# Ranking variants of a minibinder against an I36 peptidase inhibitor

The target was a family I36 peptidase inhibitor from Actinomadura.

Target sequence: MRRTQIIGGALVGAAVLGAVPAGTAAWADGPDTRRQACWTDAKIDGRQWVRTFDKAFANPNYLKCGSPVGYLYQGENYVYCKKWGQEYDGKYGTNHWWLYTDLDQGAKRGWVSAYFLTGPGNGDDKAVDVNGKTIRTCSKVY

Starting binder sequence: QQLSPKDRIDATISRVADRASIPAAERYYAAGEEIIEDIDDISVEEALAIARRLLTPEDGEDLLRELRQ

The two are predicted to dock like this:
């Protein structure tokens, strides 16, 4: 038989600064950037080194939704994995590969178009690292 | 110059996905990802087999309609 020994957790601190009962309060009201309809993370299994030829904006995912969440600076960078997604159409070509990486500015992580990679094929839907090796496809996204 | 079957299918998937609902777009992009990675020289039939596995029948018919253009 269950003794509902509701130890008066209701005893006190409950009134501190408009505290509300758990389960209804903490997350219901505030926007969370992780809850944007388009925000996606990926499993990190390793990194591959790349170079980028210009400052690159990053999106919260590889789909056509949401708005940029940060930047990856031009130069030597690393990426974790790739996903095929919305077309990025830039001055030098197009690319559907999006690279999951740590950002230099803004959100901690995001998706940068492979269009910004230096090297052959960035305008032809390729995504290769500094050694010419294809960047791995993400094993899992959340 | 005539696009390869792979390039034509990729362009078509991208165009359809860009105007689809988010759930449908995710399925289209997943199909495109598998098609572009699996075979450098994939046939239209092989690409459609991948798409049929990953798309709903309705989305698959839309893809076929766009490919005939």
């Amino acid at each position: 038989m269950r003794r509902t020994q509701i130890i008066g957790g209701a005893l006190v601190g409950a009134a501190v600064l408009g505290a509300v009962p758990a389960g209804t309060a903490a997350w219901a009201d505030g926007p969370d950037t992780r809850r944007q309809a388009c925000w996606t993370d990926a499993k990190i299994d390793g990194r591959q080194w790349v170079r980028t030829f210009d400052k690159a904006f990053a999106n919260p995912n590889y789909l056509k939704c949401g708005s940029p969440v940060g930047y990856l600076y031009q130069g030597e960078n690393y990426v974790y994995c790739k996903k095929w997604g919305q077309e990025y159409d830039g001055k030098y070509g197009t690319n559907h590969w999006w690279l999951y990486t740590d950002l230099d500015q803004g959100a901690k992580r995001g998706w940068v178009s492979a269009y910004f990679l230096t090297g052959p094929g960035n305008g032809d839907d390729k995504a290769v690292d500094v050694n010419g090796k294809t960047i791995r496809t993400c094993s899992k996204v959340y | 110059q005539q696009l390869s079957p792979k390039d034509r299918i990729d362009a078509t998937i991208s165009r359809v996905a860009d105007r689809a609902s988010i759930p449908a777009a995710e399925r289209y992009y997943a199909a495109g990802e598998e098609i572009i990675e699996d075979i450098d020289d994939i046939s239209v039939e092989e690409a459609l087999a991948i798409a049929r596995r990953l798309l709903t029948p309705e989305d698959g018919e839309d893809l076929l309609r766009e490919l005939r253009q």

All structures and outcomes here were predicted computationally, and none was tested by experiment.

## Round 1: E33Y/E37R

E33Y/E37R was predicted to impair binding relative to the parent, the best design so far, which here was the starting sequence. Two glutamates in the binder's second helix became an aromatic and a basic residue. Neither design could be placed reliably on the target, so contacts could not explain the result.

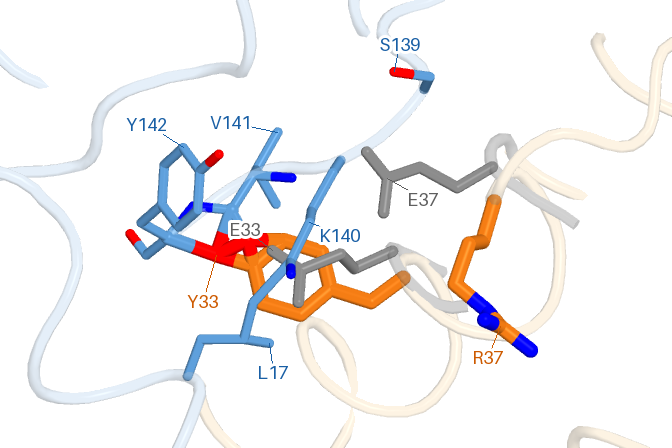
E33Y/E37R near target L17, S139, K140, V141 and Y142, with the parent overlaid on the variant's pose (old side chains gray, new ones orange, target residues blue). These views use one predicted model apiece and draw its polar contacts as dashes; the text goes by what most predictions agree on, which may be fewer bonds.

## Round 2: E26F/G32L

Predicted binding also suffered with E26F/G32L. Both mutations added hydrophobic bulk to helix 2, one where glycine had offered no side chain, but the binder's placement stayed uncertain.

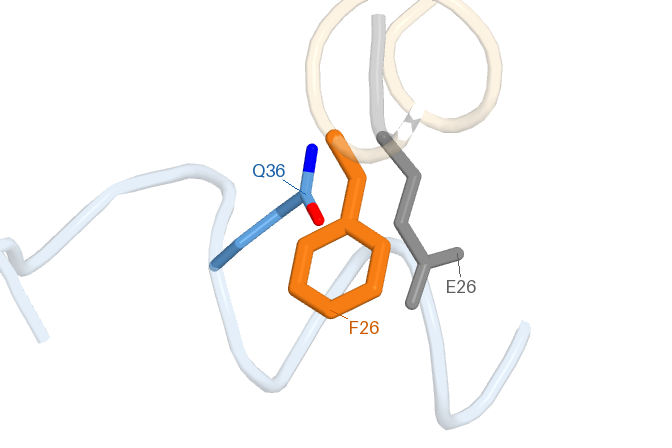
E26F beside target Q36, with the parent overlaid on the variant.

## Round 3: S14N/E26F

Combining S14N with E26F impaired modelled binding. A small hydroxyl side chain in helix 1 became a larger amide, while helix 2 traded a charge for a ring. No dependable pose emerged to show why this hurt.

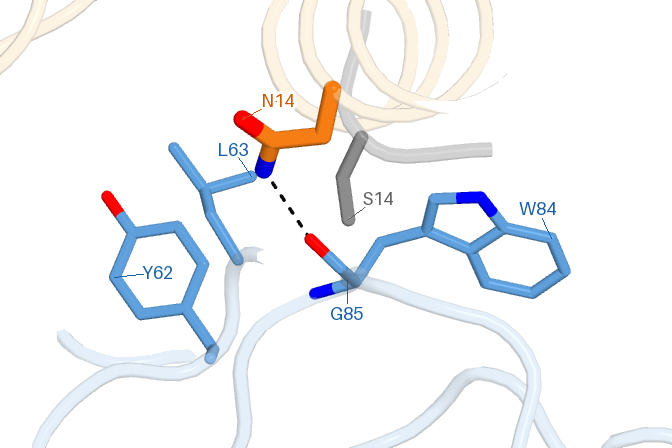
S14N in an overlay with target Y62, L63, W84 and G85.

## Round 4: E37F

E37F was predicted to impair binding. Like round 1, it removed an acid from this spot in helix 2, now in favor of a nonpolar ring, and left the docking unresolved.

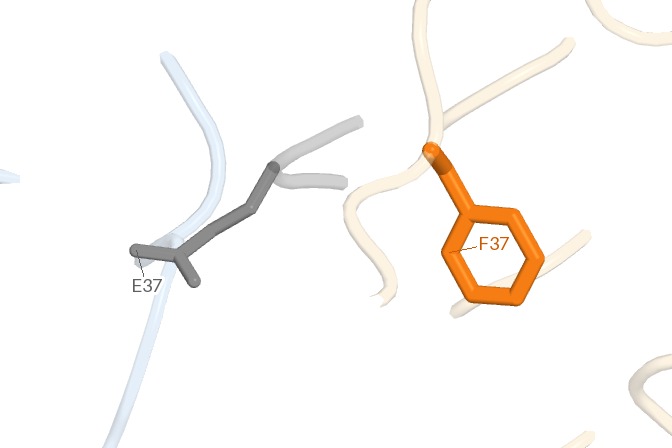
E37F in an overlay, with no target residue near enough to draw.

## Round 5: G32I/E33M

With G32I/E33M, computed binding was again impaired. Adjacent hydrophobic side chains can form a sticky patch, but this pair on helix 2 gave the binder no well-defined site.

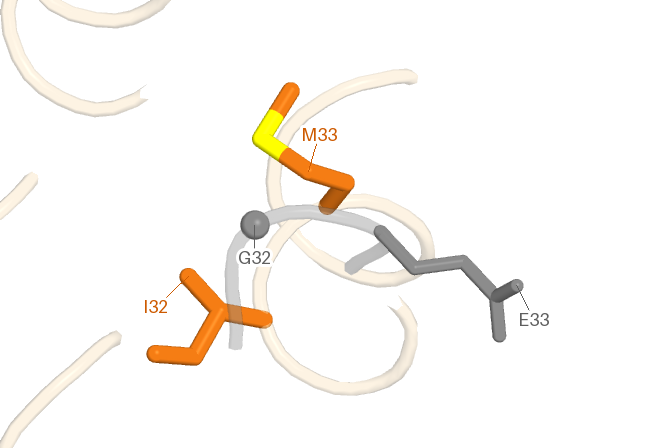
G32I/E33M in an overlay, with no target residue within drawing range.

## Round 6: E26T/E33Y

The E26T/E33Y pair impaired predicted binding. It replaced two negative charges on helix 2 with neutral, hydroxyl-bearing side chains, in a complex too uncertain to interpret.

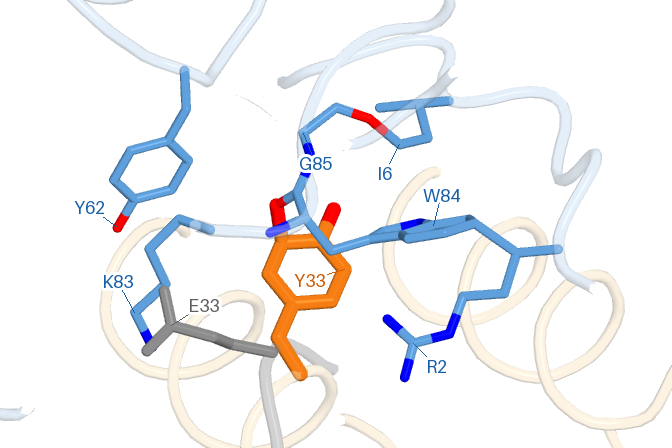
E33Y in an overlay with target R2, I6, Y62, K83, W84 and G85.

## Round 7: D18E/E37T

D18E/E37T was expected to impair binding as well. The first mutation lengthened an acid in helix 1 while keeping its charge, and the second put a short, branched residue in helix 2. Neither had trustworthy contacts.

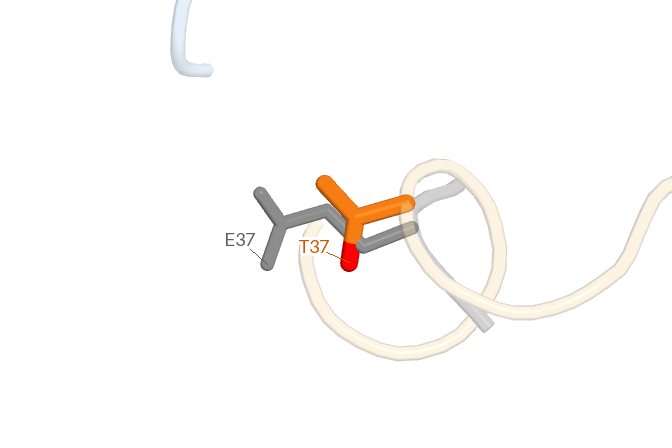
E37T in an overlay, with no target residue close enough to show.

## Round 8: Y29R/E58A

Modelled binding declined with Y29R/E58A. An arginine in helix 2 and the loss of a glutamate in helix 4 made this acidic binder less negative, without settling where it docked.

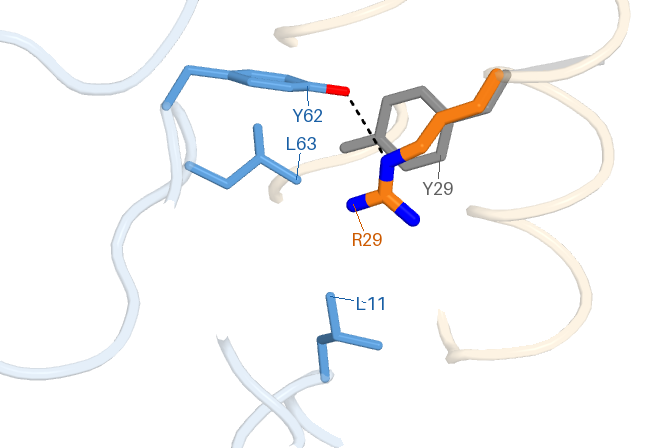
Y29R in an overlay with target L11, Y62 and L63.

## Round 9: I22F

I22F was predicted to impair binding. It exchanged a branched aliphatic side chain early in helix 2 for a larger, flat ring. The pose was too doubtful to tell whether size was the problem.

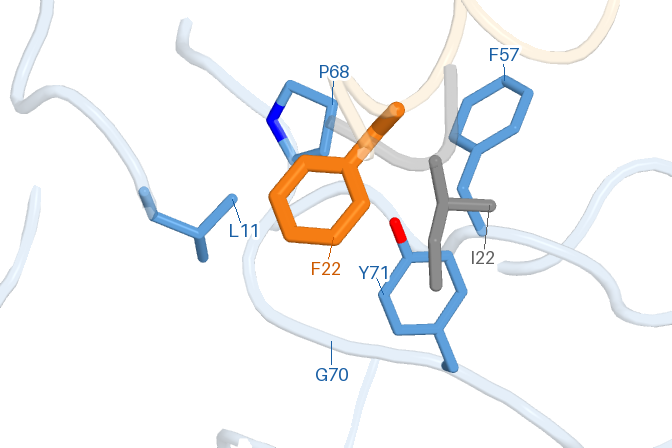
I22F in an overlay with target L11, F57, P68, G70 and Y71.

## Round 10: E33M

On its own, E33M impaired computed binding. Swapping this acid for a flexible, nonpolar chain was thus unfavorable even without G32I, though no reliable contacts showed why.

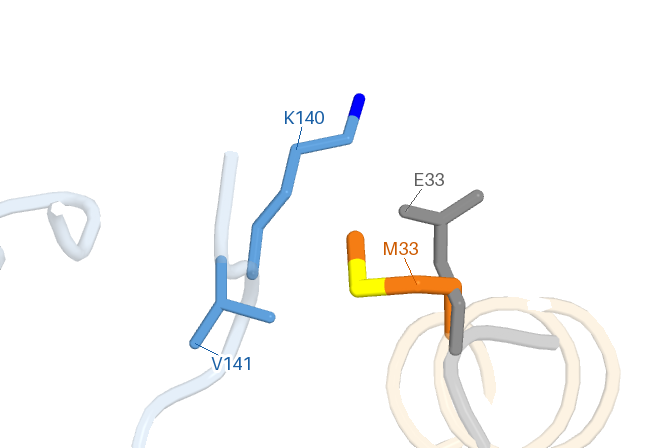
E33M in an overlay with target K140 and V141.

## Round 11: E26F

E26F alone was also predicted to impair binding. The phenylalanine may therefore have contributed to the losses in rounds 2 and 3, but its surroundings remained unclear.

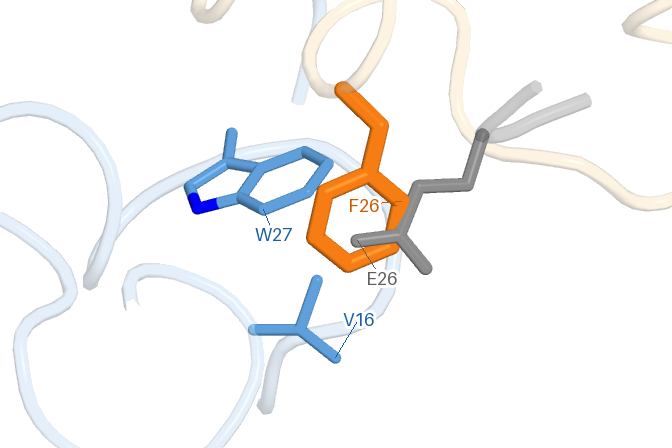
E26F in an overlay with target V16 and W27.

## Round 12: E33D

The conservative mutation E33D impaired predicted binding. Aspartate kept the charge on a side chain one carbon shorter. Reduced reach or aspartate's weaker preference for helices might have mattered, but no credible pose supported either idea. The starting sequence remained the parent.

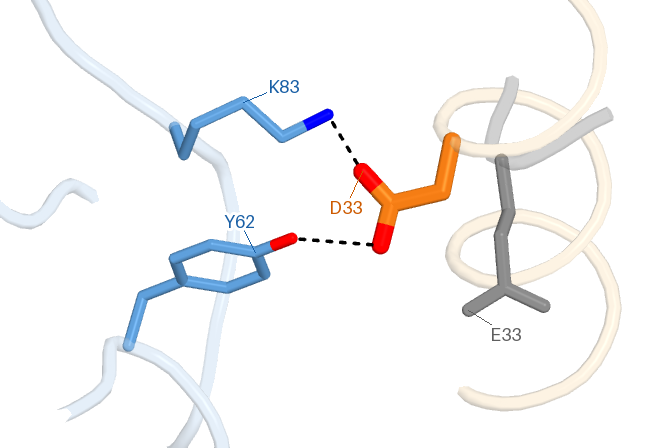
E33D in an overlay with target Y62 and K83.

## Round 13: D18Q/G60F

D18Q/G60F was predicted to improve binding greatly, and the variant became the parent. The binder now took a well-defined position, in which Q18 on helix 1 made a backbone hydrogen bond with target K64. F60, on the binder's fourth helix, had no consistent contact with the target.

Glutamine and phenylalanine both suit helices better than the aspartate and glycine they replaced, so either might have steadied the binder's fold. Because the mutations came together, the gain could not be assigned to one, even though only position 18 made a steady contact.

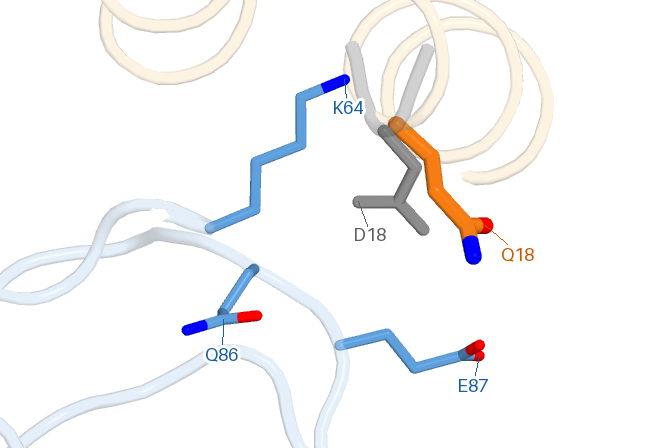
D18Q with target K64, Q86 and E87.

## Round 14: D10L/E37N

Adding D10L/E37N improved modelled binding further, and both mutations were carried forward. In helix 1, L10 rested against target W84, as D10 had. In helix 2, E37 had formed a salt bridge with target K82, lain against W97 and T137, and hydrogen-bonded to T137. N37 kept only that hydrogen bond, while binder E33 gained contact with target T137.

Leucine is a more natural partner for a tryptophan ring than a carboxylate, which is costly to remove from water. That benefit may have outweighed the lost salt bridge, although neither mutation was tested alone.

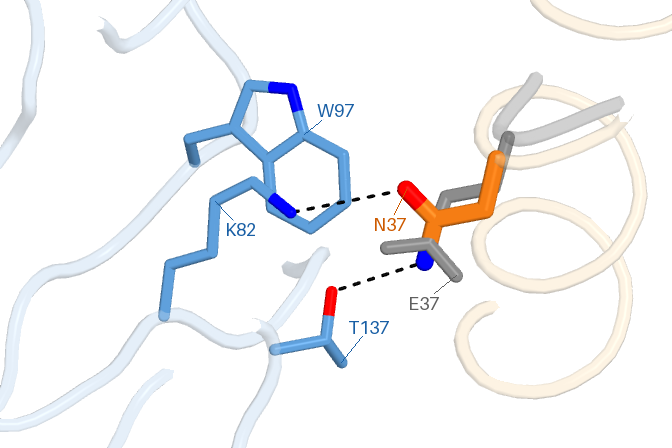
E37N with target K82, W97 and T137.

## Round 15: Q18E/E33S

Q18E/E33S was predicted to impair binding severely and was dropped. Binder E18 preserved the backbone hydrogen bond with target K64, but much changed at position 33. The glutamate there had nestled among target K83, W84, W97 and T137, forming a salt bridge with K83 and a hydrogen bond to the backbone of W84. Serine retained only the packing against W84.

Being short and neutral, serine probably could not replace those polar interactions. Still, the return of a negative charge at binder position 18 may have shared the blame.

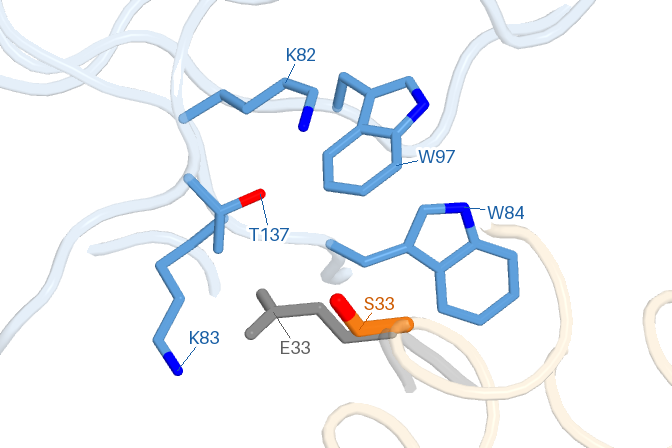
E33S with target K82, K83, W84, W97 and T137.

## Round 16: Y29V

Computed binding was impaired by Y29V, so the parent kept its tyrosine. From helix 2, Y29 had spread across target L63, W84, G85 and Q86. Valine held on to L63, W84 and G85, lost Q86 and picked up target Y62, against which binder E26 now also packed.

The new contacts evidently did not compensate. A broad aromatic ring probably covered this stretch of loop and strand better than a small branched side chain, which is also less comfortable in a helix.

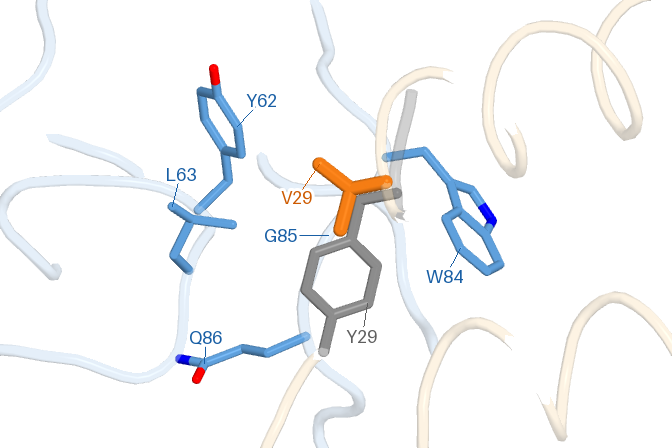
Y29V with target Y62, L63, W84, G85 and Q86.

## Round 17: D7R

D7R was predicted to improve binding and joined the parent. D7, in helix 1, had made no lasting contact with the target, whereas R7 just grazed target D124 and D125. Elsewhere, binder E26 stopped packing against target L63.

Such light contact suggested an electrostatic benefit. Reversing the charge near two aspartates would turn repulsion into attraction, which can act without a snug fit.

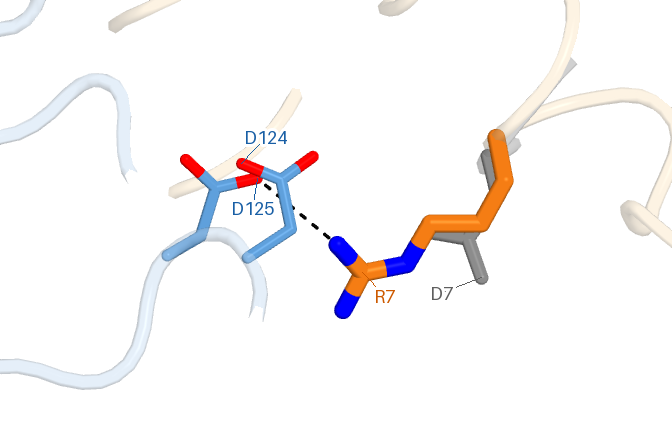
D7R with target D124 and D125.

## Round 18: S14F

S14F sharply impaired predicted binding and was not kept. In the parent, S14 on helix 1 had sat against target H96 and hydrogen-bonded to it. With phenylalanine there, the binder could no longer be placed with confidence. The mutation removed the hydroxyl, and the ring was probably too large for the space that serine had occupied.

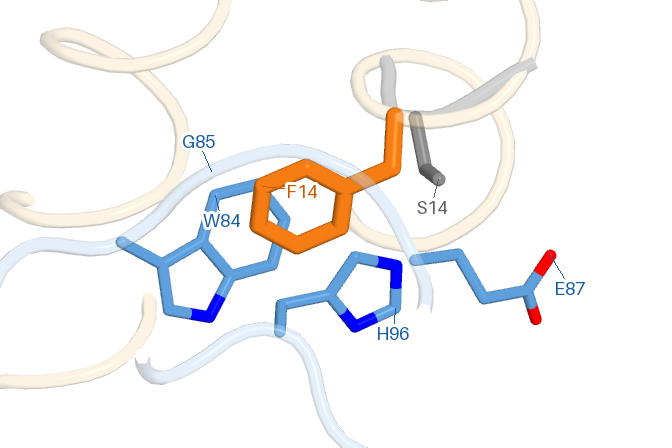
S14F with target W84, G85, E87 and H96, the variant overlaid on the parent's pose.

## The resulting design: D7R/D10L/D18Q/E37N/G60F

The best design was the round 17 variant, carrying D7R/D10L/D18Q/E37N/G60F. Together these mutations were predicted to improve binding greatly over the start, and the interface was modelled with confidence.

Final sequence: QQLSPKRRILATISRVAQRASIPAAERYYAAGEEIINDIDDISVEEALAIARRLLTPEDFEDLLRELRQ

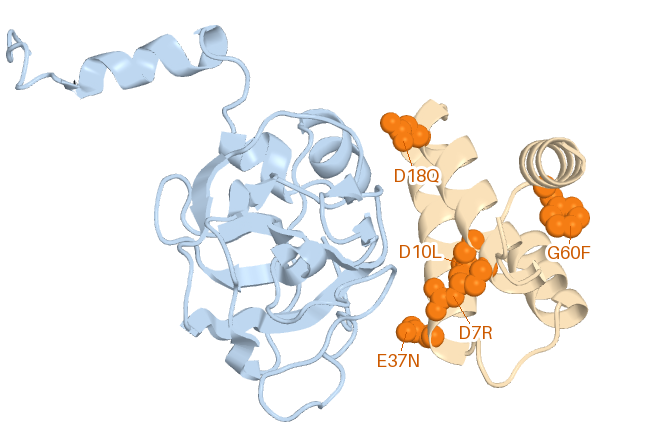
The whole final complex, with the target pale blue, the binder pale orange and the side chains of D7R/D10L/D18Q/E37N/G60F as orange spheres.

## What the predictions favored for this target

The modelled interface ran along binder helices 1 and 2 and centered on target W84, which was contacted by binder L10, Y29, E33 and I36. The predictions favored a broad aromatic residue at position 29 and a long acidic one at 33, able to reach both target K83 and the W84 backbone. Aliphatic side chains at 10 and 36 completed this cluster, with I36 also meeting target W97 and D125, although L10 was introduced only in a pair and I36 was never varied.

Around that center, the favored binder had a small hydrogen-bonding residue at 14 for target H96 and a positive charge at 7 near target D124 and D125. Binder I22 lay against target C65, and binder E26 hydrogen-bonded to target Y62. Neutral amides at 18 and 37 and phenylalanine at 60 belonged to favorable pairs, so their individual value remained open.

The predictions argued against bulk at binder position 14, valine at 29, an acid at 7 and the Q18E/E33S combination. They also disfavored phenylalanine at 22, 26 or 37 and methionine or aspartate at 33, though those were tested only in a background with no reliable pose.